Client: What surface does this nanobody cover on its target, the molybdenum cofactor oxidoreductase dimerisation domain-containing protein from Nocardioides?

The target is: MMTDAGLPQPSGCQPLDPRVAIDTAVEAREGRMCVLRGTACVHDATVAIVEVSTDGGESWHEATLTGPNEPAGPVEWEHPWVPEAPGVHTLLARATDSRGRRHDVGRDRLRVSRA

The starting binder is: QVQLVESGGGLVQAGGSLRLSCAVSGRTSSVYLAGWFRQAPGKEREFVATIFWNSGTALYADSVKGRFTISRDTAKNMVFLQMNSLKIEDTALYYCAVLPDPNRPYLVDPEEYDYWGQGTQVTVSS

A model of the two together, with the target as the first chain:
């Protein structure tokens, strides 16, 4: 464990990083495919599954893991999605690791343009 | 509610194989995880394997990785455990279990699972 003396962790997942992050720097339009992306960080296990919700947690879908999957490294994921309505959508993402532990939910909002 | 009935247990020699089945009935639309747990005499019930119902992604206890495979058939509402390379220490009563609540924090803990079968005995002899 890094001391509170302020030395940063090596590159990869930092101790205070969100366990799951969603990249909302994308454009989304009603009726057109949008590929949601993000990362999951677990320091002492691999990631078993990332699940994404585009409806505020009412339903969940498995994302595809798209890069290396190693403890303490960021694990990249993606989820293709076709928004069915314009407006602001609450996006959630969560990871379960290889030991069955559930990690904190990543949350963000994304505006979907009218078609 | 969800009801579970296991089958396929029996006596097998070490190094052998067995396939357990679990029929899931009732409100099957509420299944989030389905899994297998086991209990040997004098021991606590322990996690063996669990499968995410919709995706088919599986988790395994370290003691069974590479030897056991969990699977499910969502059309027939069945859960299976293929057990290969069986060892004497695999001897136990094997339970099928369902976790309906997708928001539980500990997915391999038997206390998080709401529905259980009666169990099927697996005995591995030398």
């Amino acid at each position: 464990m890094m001391t509170d003396a302020g030395l940063p962790q090596p590159s990869g997942c930092q101790p205070l990083d969100p366990r799951v992050a969603i990249d909302t720097a994308v454009e989304a339009r009603e009726g057109r495919m949008c590929v949601l992306r993000g990362t999951a960080c677990v320091h002492d296990a691999t990631v078993a599954i990332v699940e994404v919700s585009t409806d505020g947690g009412e339903s969940w879908h498995e994302a595809t893991l798209t890069g290396p999957n190693e403890p303490a490294g960021p694990v990249e994921w993606e989820h293709p999605w076709v928004p069915e309505a314009p407006g602001v959508h609450t996006l959630l993402a969560r990871a379960t690791d290889s030991r069955g532990r559930r990690h904190d939910v990543g949350r963000d909002r994304l505006r979907v343009s009218r078609a | 509610q969800v009801q579970l009935v296991e089958s396929g247990g029996g006596l097998v020699q070490a190094g052998g194989s067995l396939r357990l089945s679990c029929a899931v009935s009732g409100r099957t639309s509420s299944v989030y995880l389905a899994g297998w747990f086991r209990q040997a005499p004098g021991k606590e019930r322990e996690f063996v394997a669990t499968i995410f119902w919709n995706s088919g992604t599986a988790l395994y206890a370290d003691s069974v990785k590479g030897r056991f495979t969990i699977s499910r058939d969502t059309a027939k509402n069945m859960v299976f455990l293929q057990m290969n390379s069986l060892k004497i220490e695999d001897t136990a009563l094997y339970y099928c279990a369902v976790l309906p609540d997708p928001n539980r924090p500990y997915l391999v803990d038997p206390e998080e699972y709401d529905y259980w079968g009666q169990g099927t005995q697996v005995t591995v002899s030398s």

Consultant: It covers several strands and nearby loops, where the target's I49 and T96 lie among acidic E51 and E62 and basic R94 and R102. Numbering is sequential along each chain, not by an antibody scheme. All structures and binding effects here are computed, not measured.

Client: Binder N103, in CDR3, hydrogen-bonds to target R94. Would N103S hurt the binder's grip?

Consultant: Yes, it is predicted to weaken binding. Serine only grazes target R94, probably being too short to keep the bond.

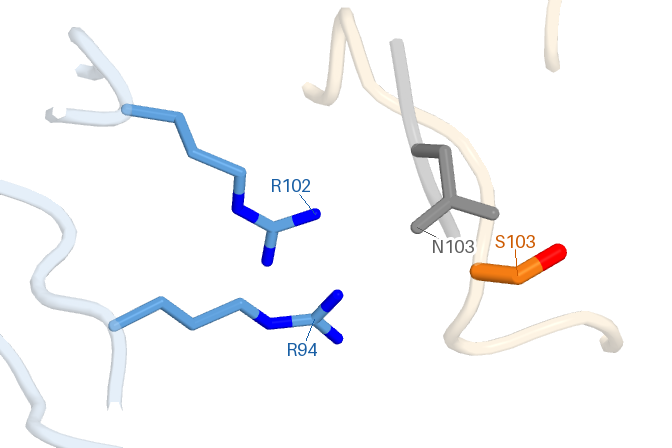
N103S near target R94 and R102, with the old side chain gray, the new one orange and target residues blue. Throughout, dashed lines are the polar contacts of just the one model drawn; only those that persist from model to model count as bonds in the text.

Client: In CDR1, Y32 lies against target E51 and hydrogen-bonds to E51, R94 and R102. In CDR2, S55 touches and hydrogen-bonds to target E62. Is binding better after Y32R with S55Y?

Consultant: No, it's predicted to be worse. The arginine makes no lasting contact, while the new tyrosine meets target I49, E51 and E62, hydrogen-bonding to E51 and the W60 backbone. CDR3 also loses contacts with target R94 and T96. Losing Y32's network is a plausible cause, but this pair doesn't separate the two effects.

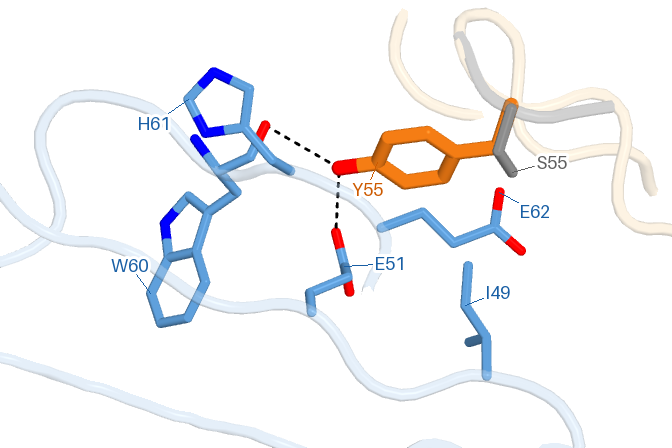
S55Y with target I49, E51, W60 and E62.

Client: Binder R104, in CDR3, only brushes target R102. Does R104T leave binding intact?

Consultant: Yes, predicted binding is essentially untouched. The threonine's backbone hydrogen-bonds to target R102, while binder T57 loses its bond to target E62. The side chain seems to matter little, and the starting design remains our baseline.

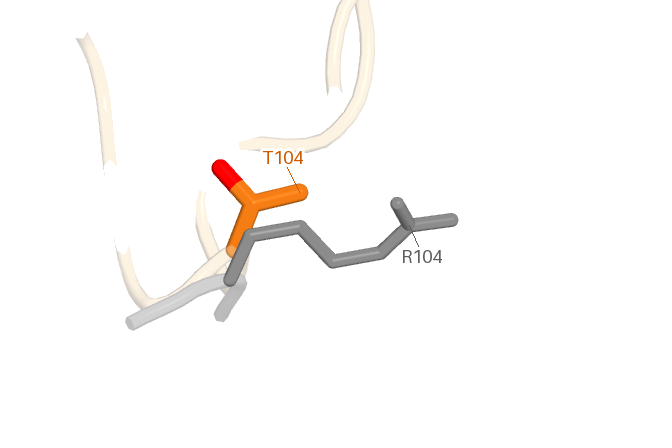
R104T on the binder.

Client: F52, in CDR2, rests on target I49 and T96. Is it correct to say that F52Y outperforms the baseline?

Consultant: No, it is predicted to underperform. Tyrosine keeps target I49 and hydrogen-bonds to T96, and binder N103 gains a bond to target W60. But binder L107 loses its hold on target T96 and G100, so accommodating the hydroxyl may disturb the neighboring fit.

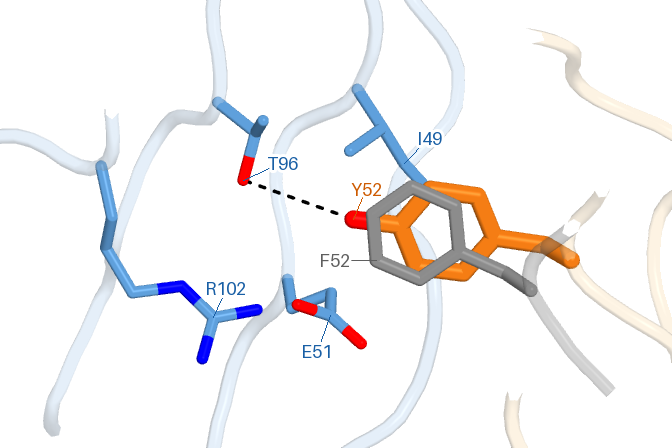
F52Y with target I49, E51, T96 and R102.

Client: What is your best estimate for Y32N, which replaces the tyrosine bonded to target E51, R94 and R102?

Consultant: It weakens binding greatly, by this prediction. No reliable bound arrangement emerges. Asparagine can hydrogen-bond, but presumably lacks the ring's reach and packing surface.

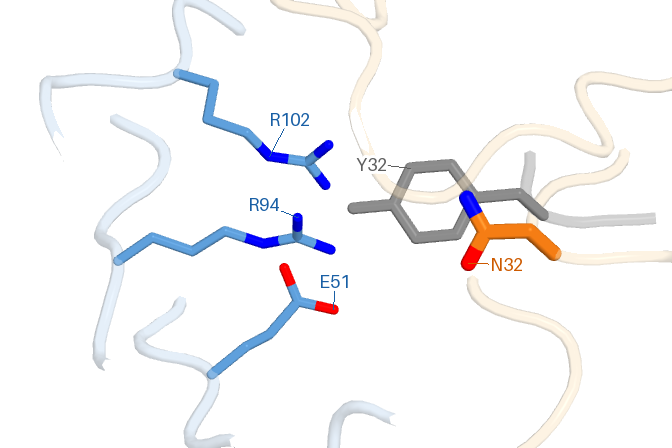
Y32N with target E51, R94 and R102.

Client: L107, in CDR3, sits against target T96 and R102, and its backbone bonds to that of target G100. Would L107R hurt the grip?

Consultant: Yes, weaker binding is expected. Arginine keeps those contacts and hydrogen-bonds to target T96, but brings positive charge close to target R94 and R102. Binder Y32 and P102 both lose bonds to target R102. Repulsion probably outweighs the added bond.

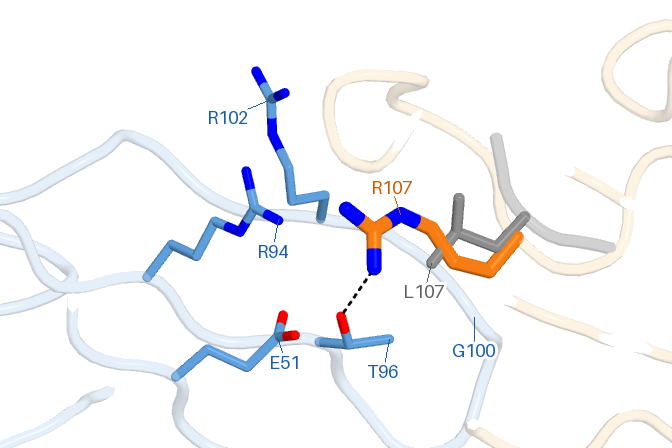
L107R with target R94, T96, G100 and R102.

Client: Is binding better after Y32K, with lysine replacing the ring that meets target E51, R94 and R102?

Consultant: No, it's predicted to be much worse, and the binder cannot be placed with confidence. Lysine might suit target E51, but it has no ring and would probably repel the two arginines.

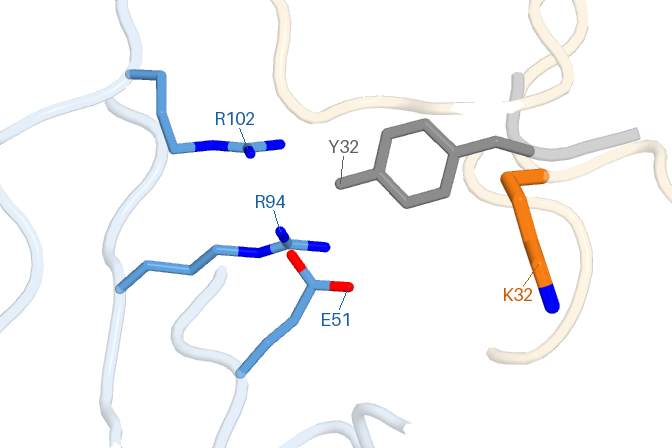
Y32K with target E51, R94 and R102.

Client: T57, in CDR2, touches target I49 and hydrogen-bonds to E62. Does T57V leave binding intact?

Consultant: Yes, and it improves predicted binding. Valine gives up the bond but nestles against target A48 as well as I49. Swapping a hydroxyl for a methyl keeps the branched shape and likely suits this nonpolar patch better. T57V joins the baseline.

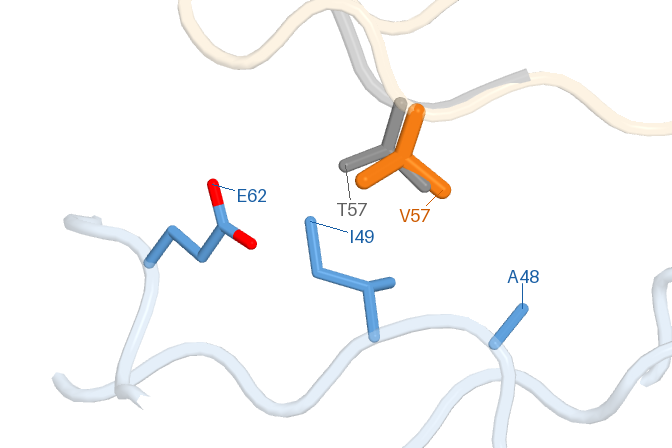
T57V with target A48, I49 and E62.

Client: Binder L107 still lies against target T96 and R102. Is it correct that L107F outperforms this baseline?

Consultant: No, it is predicted to underperform badly, with no dependable bound structure. The larger, rigid ring may not fit where leucine does.

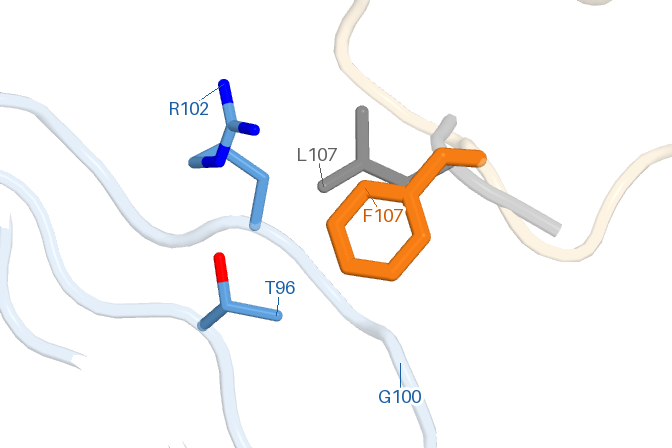
L107F with target T96, G100 and R102.

Client: Binder R104 now hydrogen-bonds to target R102 through its backbone. Does R104N strengthen, weaken or preserve binding?

Consultant: Preserves it, by this prediction. Asparagine makes the same backbone bond, which presumably needs no particular side chain. The baseline keeps R104.

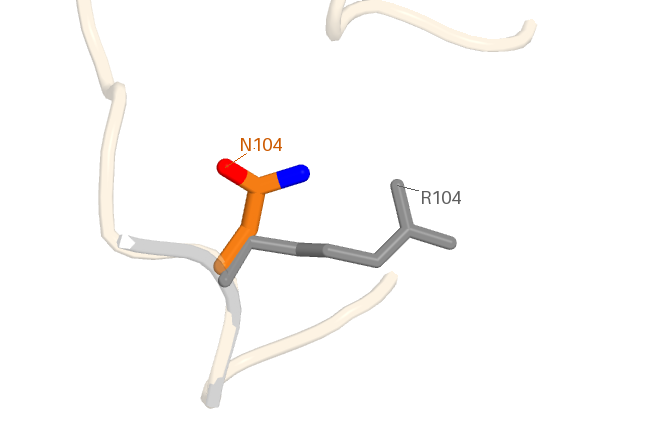
R104N on the binder.

Client: The backbone of binder P102, in CDR3, hydrogen-bonds to target R94 and R102. Would P102D hurt the grip?

Consultant: No, it is predicted to improve it. Aspartate only skims those arginines, but binder P105 gains a backbone-to-backbone bond with target R102. Removing proline may let the loop settle differently, and negative charge may suit these basic surroundings. P102D is carried forward.

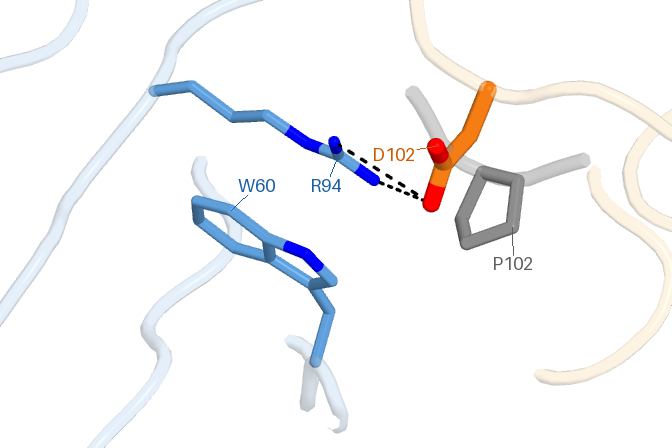
P102D with target W60 and R94.

Client: Binder Y32 still bonds to target E51, R94 and R102. Is binding better after Y32I, or not?

Consultant: It's far worse in the prediction, with no trustworthy placement on the target. Isoleucine's side chain cannot hydrogen-bond, which suggests that hydrophobic bulk alone is insufficient here.

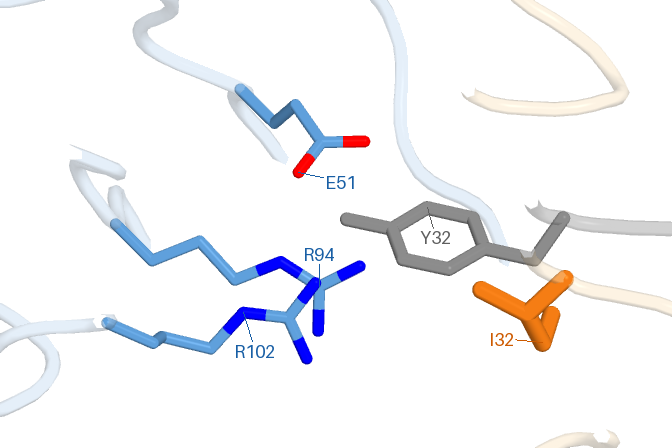
Y32I with target E51, R94 and R102.

Client: In CDR3, P105 has that backbone bond to target R102, and V108 rests on target G100. Do P105R and V108T together leave binding intact?

Consultant: Yes, and modelled binding improves, so both enter the baseline. Arginine keeps the backbone bond and adds a salt bridge to target D104, while threonine only brushes target R99 and G100. Binder Y32 gains packing against target R102, and binder L107 loses it against target T96. The salt bridge is an appealing explanation, but neither mutation is tested alone.

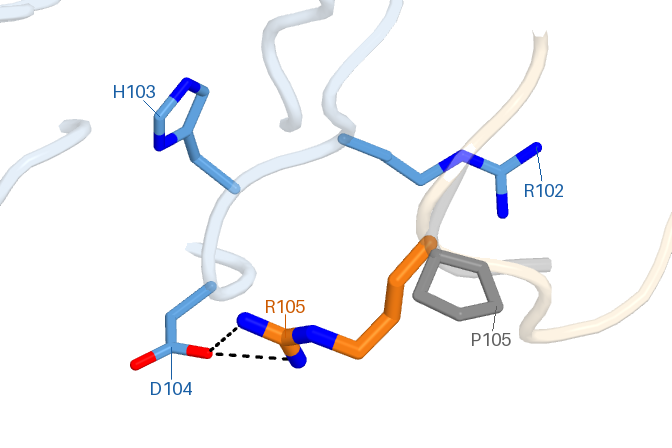
P105R with target R102, H103 and D104.

Client: Binder P100, in CDR3, has no consistent target contact. Is it correct that P100V outperforms the baseline?

Consultant: No, predicted performance is on par. Valine doesn't engage the target either. A salt bridge to target R94 passes from binder D101 to binder D102, perhaps an even trade. The proline stays.

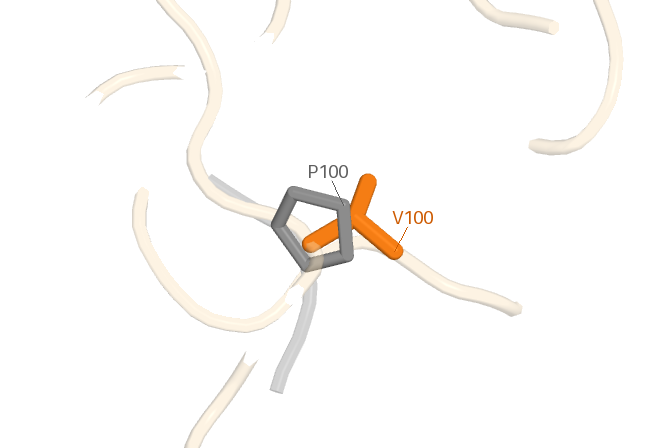
P100V on the binder.

Client: Binder Y32 now packs against and hydrogen-bonds to target E51 and R102. What is your estimate for Y32R alone?

Consultant: It weakens computed binding sharply. Arginine finds no stable partner, and binder D101 loses its salt bridge to target R94. This supports the suspicion that losing the tyrosine hurts the earlier paired variant.

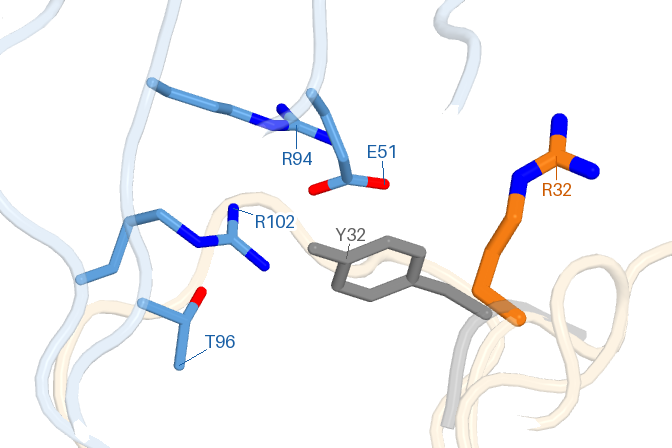
Y32R with target E51, R94, T96 and R102.

Client: Would F52W, enlarging the binder's ring on target I49 and T96, hurt the grip?

Consultant: No, binding is expected to hold steady. Tryptophan keeps both contacts, and binder L59 picks up target A48. There seems to be room for a larger ring but no clear benefit, so F52 stays.

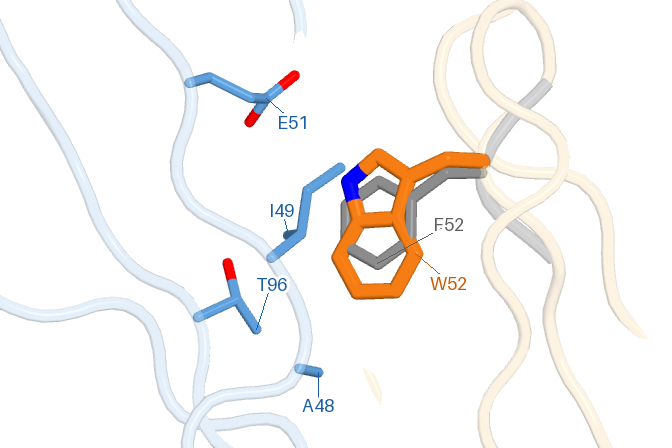
F52W with target A48, I49, E51 and T96.

Client: Binder S55 rests against target E62, and binder D102 grazes target R102. Is binding better after S55L with D102E?

Consultant: No, it's predicted to be far worse. Leucine lies against target I49 and E51, while glutamate forms a salt bridge with target R94 and a backbone bond to target R102. These favorable-looking contacts don't explain the drop, and neither mutation can be singled out.

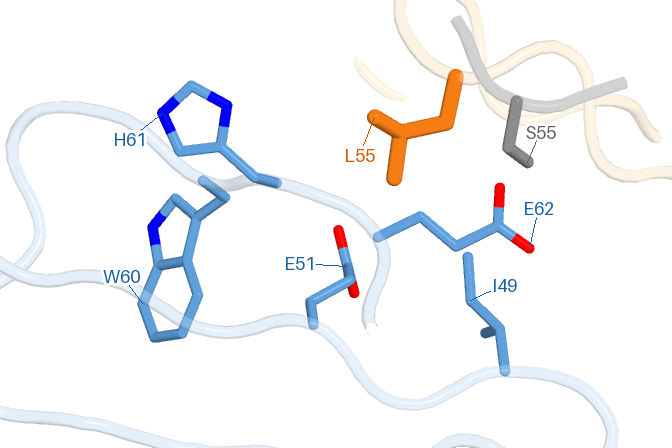
S55L with target I49, E51, W60 and E62.

Client: Does Y32V, removing the ring held between target E51 and R102, leave binding intact?

Consultant: No, it severely impairs predicted binding, and no convincing complex emerges. Valine is probably too short and too nonpolar to link those charged residues.

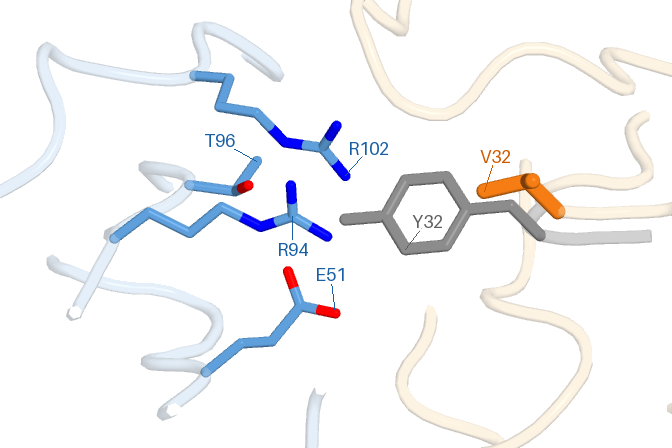
Y32V with target E51, R94, T96 and R102.

Client: Which design comes out best overall?

Consultant: The one carrying T57V, P102D, P105R and V108T. It is predicted to bind far better than the start, with a confidently modelled interface.

Its sequence is: QVQLVESGGGLVQAGGSLRLSCAVSGRTSSVYLAGWFRQAPGKEREFVATIFWNSGVALYADSVKGRFTISRDTAKNMVFLQMNSLKIEDTALYYCAVLPDDNRRYLTDPEEYDYWGQGTQVTVSS

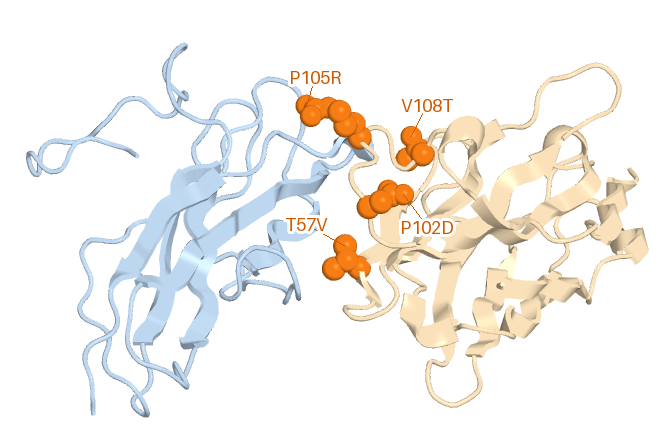
The final complex, with the target pale blue, the binder pale orange and side chains that differ from the start as orange spheres.

Client: So what does this target want from a binder?

Consultant: In CDR1, the predictions favor tyrosine at 32, offering both a ring and a hydroxyl to target E51 and R102. In CDR2, they favor nonpolar side chains: phenylalanine or tryptophan at 52 over target I49 and T96, and valine at 57 over target A48 and I49. The best design also keeps small S55 beside target E62 and L59 on target S98.

In CDR3, they favor complementary charges and backbone pairing. Binder D101 bridges target R94 and R102, with binder D102 nearby, and binder R105 reaches target D104, though its benefit is seen only together with V108T. The backbones of binder R105 and L107 pair with target R102 and G100, while binder Y106 rests on target R101. Binder positions 100 and 104 tolerate the replacements tried.

The predictions argue against aliphatic, short polar or basic residues at binder position 32, tyrosine at 52, serine at 103, arginine or phenylalanine at 107, and S55L combined with D102E. More broadly, they suggest keeping positive side chains away from target R94 and R102, and weighing any new hydrogen bond against the contacts it displaces.